Editing a minibinder against an NADH-ubiquinone oxidoreductase iron-sulphur binding domain

The binder covers a mostly helical surface, where nonpolar side chains lie among charged ones and a loop contributes a phenylalanine. This surface belongs to an NADH-ubiquinone oxidoreductase 51kDa subunit iron-sulphur binding domain-containing protein from an unclassified Desulfotomaculum. All structures and binding outcomes here are computed estimates, and none has been measured.

Target sequence: MSKNTVLKKYAALVMDEDADVVDVLQNVLHYYNRESCGHCAPCRVGTSLLVKIIDQLASNVGEKGDLDQLLKISKVMRDTSFCPVGQAPYTPISSALKNFQDQLLQHVK

Starting binder, 78 residues: SSDDEDIEIIVKFMEKMSEIVKEVREGKLSPEEVREAIEKLREAVESMEVPEEIKELLEELIDHFAKVIEAIMKEREN

Binder helix 1 lies along target L49, I53, K72, I73 and V76. Helix 3 covers target A41, P42, R44, V45, T80 and F82. Each design edits the incumbent, the best binder so far.

1. The predicted effect of I69→V, E70→A and A71→R is stronger binding. Of these helix 3 positions, only 71 gains a steady contact: arginine reaches target F82, which alanine did not. Its long side chain against the ring plausibly explains the gain, though no edit is isolated. All three carry forward.

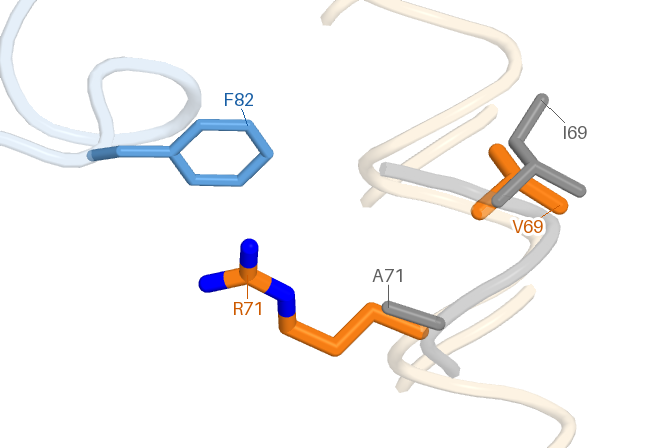
A71→R and I69→V with target F82, showing old side chains in gray, new ones in orange and target residues in blue. In every panel, a dashed line is a polar contact in that particular model; a bond that most other predictions lack is treated as absent in the text.

2. With E8→L, M14→A and L61→F, the modelled complex seems far more loosely bound. In the incumbent, E8 grazes target Q69, M14 rests on target V76, and L61 fits against target A41, P42 and V45. The variant cannot be placed reliably, so lost packing at 14 and crowding at 61 are only possible explanations.

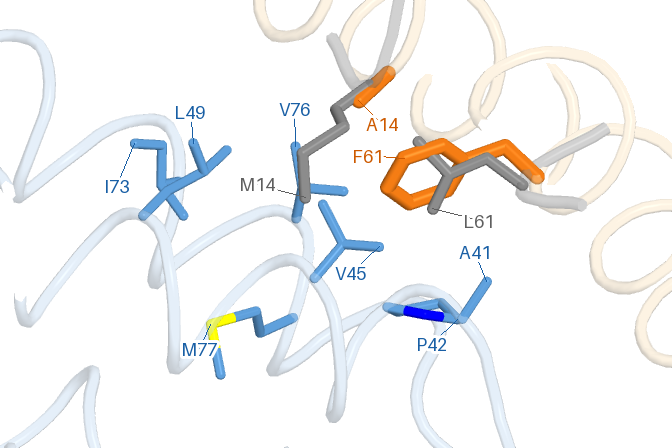
L61→F and M14→A with target A41, P42, V45 and V76.

3. Note re E8→L, I10→V and K67→R: predicted affinity weakens. Position 8 still only brushes target Q69, and V10 keeps target L49. However, position 67 loses most of its contact with target F82, and binder I7 leaves target I53. Thinner packing on both helices may be responsible.

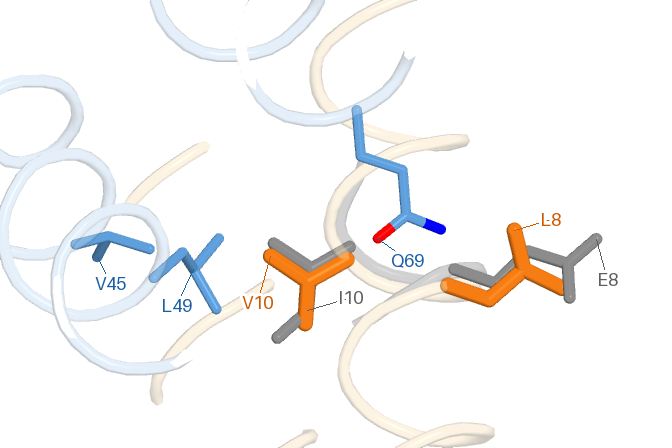
I10→V and E8→L with target V45, L49 and Q69.

4. The expected effect of D4→Y, I10→P and R71→Y is much weaker binding. Y4 removes a like charge near target E63 but finds no steady partner, and Y71 gives up target F82. P10 still touches target L49, although proline may distort helix 1. Binder L61 and K67 also lose target P42 and F82, respectively.

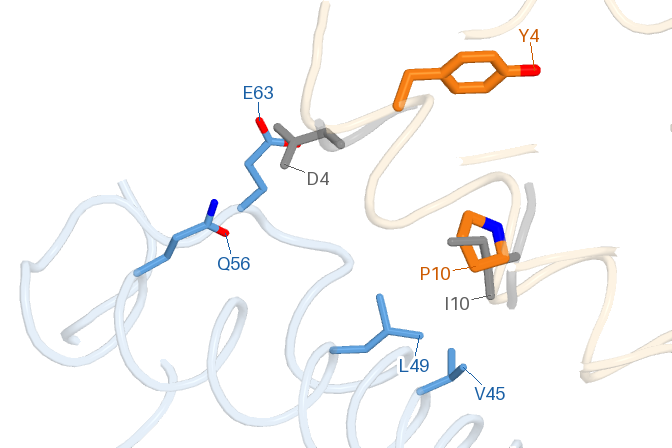
I10→P and D4→Y with target V45, L49, Q56 and E63.

5. With S18→L and E60→D, the predicted complex seems more tightly bound. On helix 1, leucine extends serine's contact with target V76 to target D79. On helix 3, the shorter acid keeps the salt bridge to target R44. Extra buried surface at 18 is a reasonable explanation, but the edits are tested together. Both carry forward.

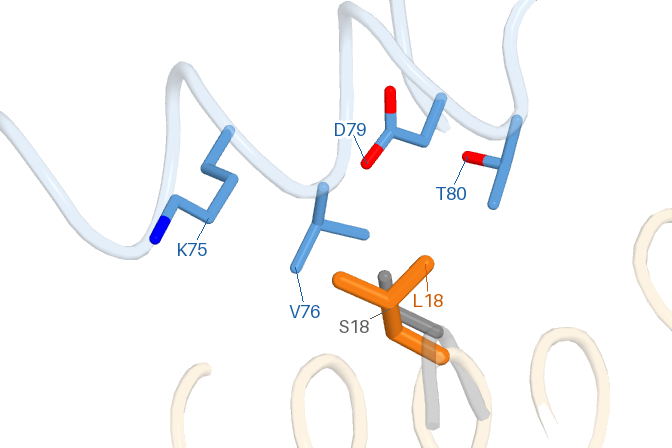
S18→L with target K75, V76, D79 and T80.

6. Note re L61→V and V68→M: computed affinity falls sharply. Methionine keeps position 68 on target T80 and F82, but the shorter V61 loses target P42 and scarcely reaches target A41 and V45. Polar links from binder D4, E15 and R25 to target Q56, K72 and D79 also disappear, suggesting that the disturbance spreads to helix 1.

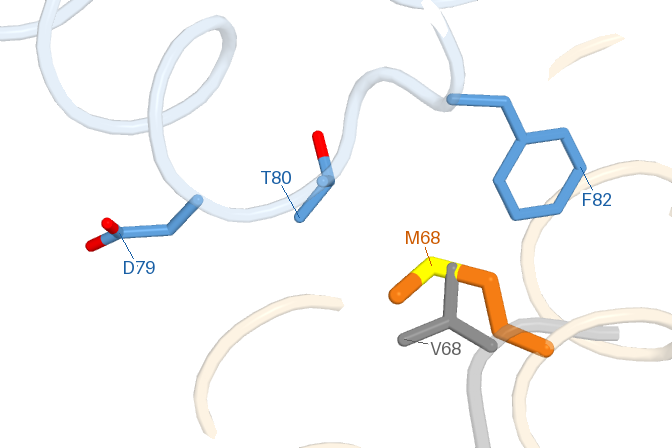
V68→M with target D79, T80 and F82.

7. The predicted effect of V11→I and D60→R is much weaker binding. I11 retains target K72 and I73 and adds target Q69. Position 60 exchanges its salt bridge for a positive charge beside target R44, and that repulsion probably outweighs any added packing.

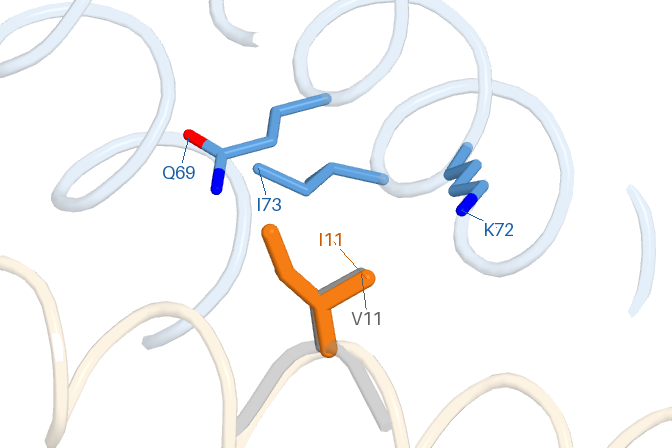
V11→I with target Q69, K72 and I73.

8. With D4→A, L57→F and L61→R, the computed complex seems far looser. The incumbent's D4 hydrogen-bonds to target Q56, and both leucines touch target V45. No dependable arrangement emerges for the variant. One plausible cost is forcing a charged arginine onto the nonpolar patch that L61 covers.

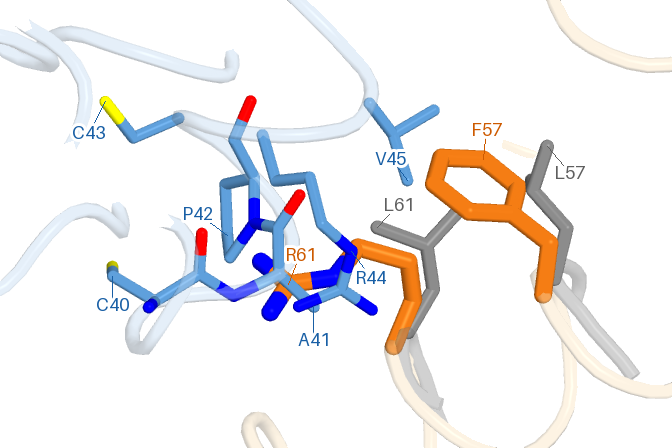
L61→R and L57→F, overlaid on the incumbent's pose, with target A41, P42, R44 and V45.

9. Note re E15→Y, L18→Y and H64→N: predicted affinity drops steeply. Y15 still lies against target K72 but cannot form the salt bridge, while Y18 keeps target V76 and D79. N64 loses target C40, retaining target P42, F82 and the hydrogen bond to the T80 backbone. Lost charge pairing, tyrosine's bulk and reduced coverage at 64 could each contribute.

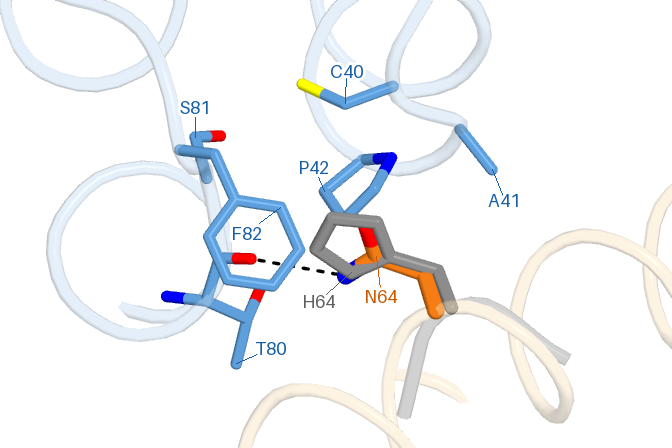
H64→N with target C40, P42, T80 and F82.

10. The expected effect of L57→I and D60→F is binding neither stronger nor weaker. I57 stays on target V45, and F60 trades the salt bridge for packing against target A41, R44 and V45. Binder H64 gains target A41 and binder F65 gains target T80, while binder L61 loses target P42. These changes appear to cancel, and the incumbent stays.

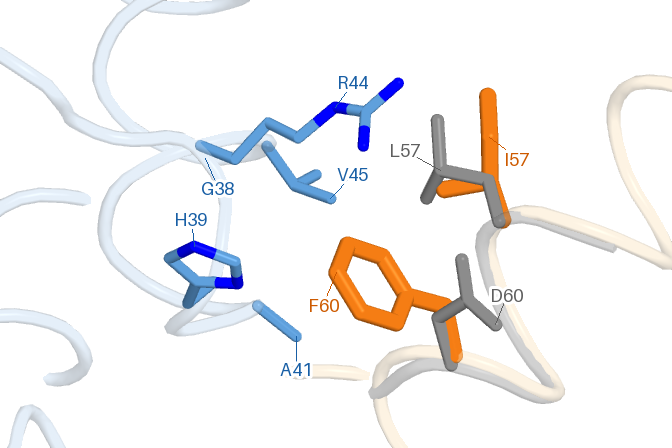
D60→F and L57→I with target A41, R44 and V45.

11. With D4→N, F65→I and V68→L, the modelled complex seems more tightly bound. Neutral N4 keeps the hydrogen bond to target Q56 without placing an acid near target E63. I65 meets target T80, where the incumbent's F65 has no steady contact, and L68 retains target T80 and F82. Less repulsion and a closer fit may outweigh binder K67 leaving target F82. All three edits carry forward.

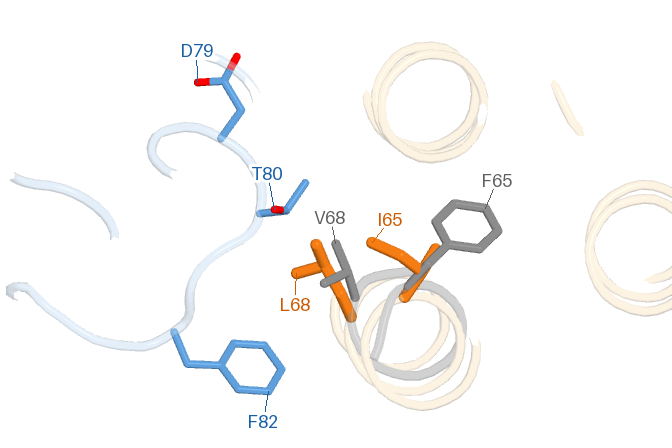
V68→L and F65→I with target D79, T80 and F82.

12. Note re E15→I, V21→E and L61→S: modelled affinity weakens greatly. Beforehand, E15 touches target K72, V21 skims target T80, and L61 covers target A41, P42 and V45. The variant's placement is too uncertain to read contacts from, but a small polar serine would presumably cover that patch poorly.

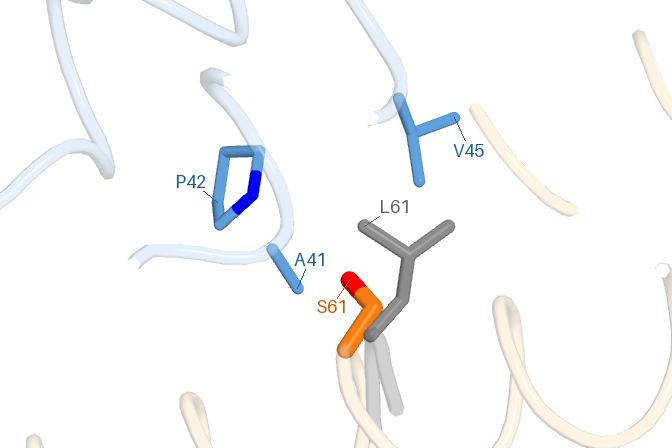
L61→S, overlaid on the incumbent's pose, with target A41, P42 and V45.

13. The predicted effect of E56→Q and L57→E is essentially unchanged binding. Position 56 has no lasting target contact either way. E57 lies against target V45 as leucine does, perhaps through the nonpolar stem of its side chain. Neither edit is kept.

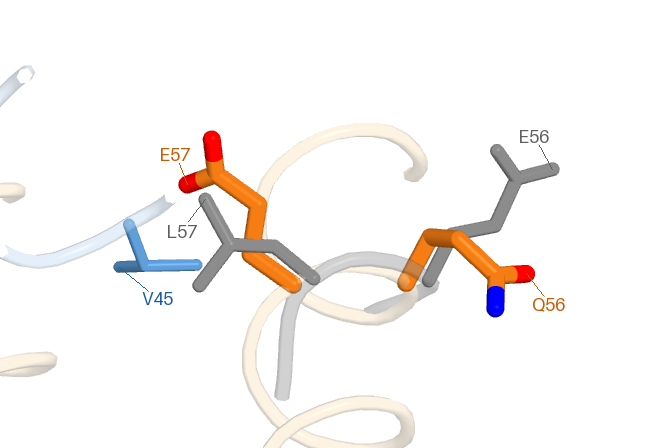
L57→E and E56→Q with target V45.

14. With S1→P and I10→Q, the computed complex seems more loosely bound. Position 1, at the binder's tip, has no steady partner before or after. Q10 still meets target L49, so the contacts alone do not explain the loss. A polar amide may suit that leucine less well than isoleucine does.

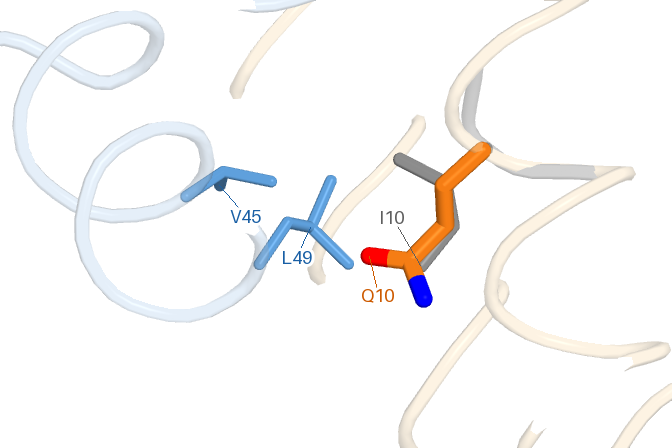
I10→Q with target V45 and L49.

15. Note re I7→V, L61→A and L68→F: expected affinity is far lower. V7 keeps target L49 but swaps target I53 for K52, and F68 stays on target T80 and F82. A61 retains only a glancing contact with target A41, so uncovering the nonpolar patch is again a likely cost.

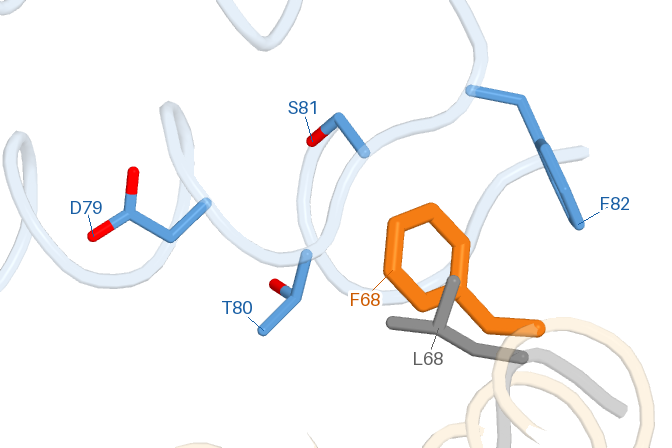
L68→F with target D79, T80, S81 and F82.

16. The expected effect of N4→Y, L61→T and R71→W is weaker binding. Y4 trades the hydrogen bond to target Q56 for packing against target E63. T61 loses target P42 and hardly reaches target A41 and V45, while W71 loses target F82. Each edit sacrifices a contact, so the cost may be shared.

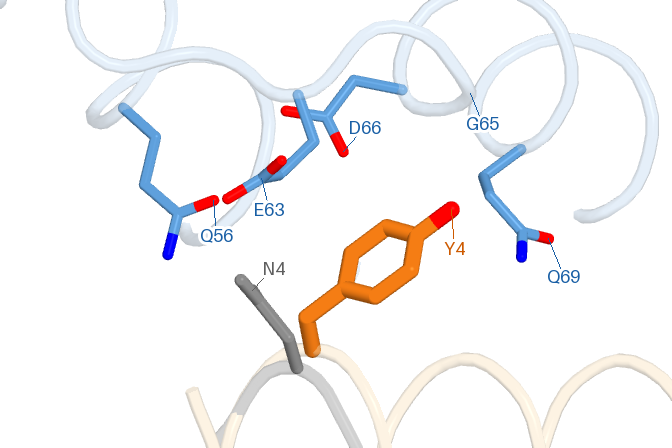
N4→Y with target Q56, E63 and Q69.

Design 11 is the overall best, with a confidently modelled interface and predicted binding far better than the start. It carries D4→N, S18→L, E60→D, F65→I, V68→L, I69→V, E70→A and A71→R.

Final binder: SSDNEDIEIIVKFMEKMLEIVKEVREGKLSPEEVREAIEKLREAVESMEVPEEIKELLEDLIDHIAKLVARIMKEREN

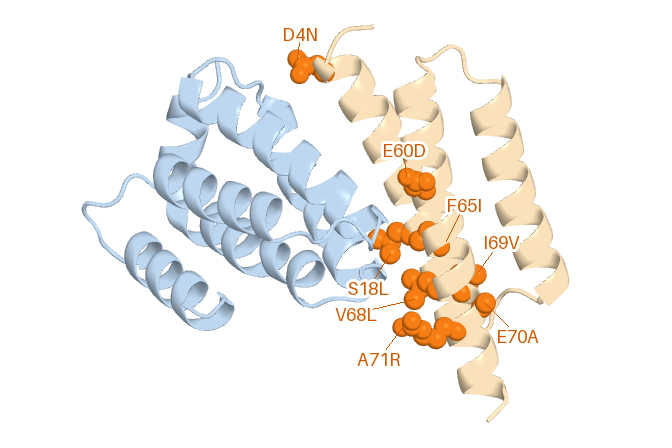
The whole final complex, with the target pale blue, the binder pale orange and side chains that differ from the start as orange spheres.

On helix 3, the predictions favor leucine at binder position 61, covering target A41, P42 and V45. Every design with a smaller, polar, charged or aromatic replacement fares worse, though always alongside other edits. Around target T80 and F82, they favor aliphatic side chains at binder 65 and 68, arginine at 71, and histidine at 64, which hydrogen-bonds to the target backbone. Binder 60 suits an acid facing target R44 and appears to tolerate phenylalanine, but a positive charge is best avoided. Binder 57 seems more permissive, accepting isoleucine or glutamate.

On helix 1, the favored design lays nonpolar I7, I10, V11, M14 and L18 along target L49, I53, I73 and V76. Polar contacts flank this strip: binder N4 hydrogen-bonds to target Q56 without repelling target E63, and binder R25 reaches the backbone of target D79. The predictions favor keeping binder E15 beside target K72, and avoiding valine, glutamine or proline in place of binder I10.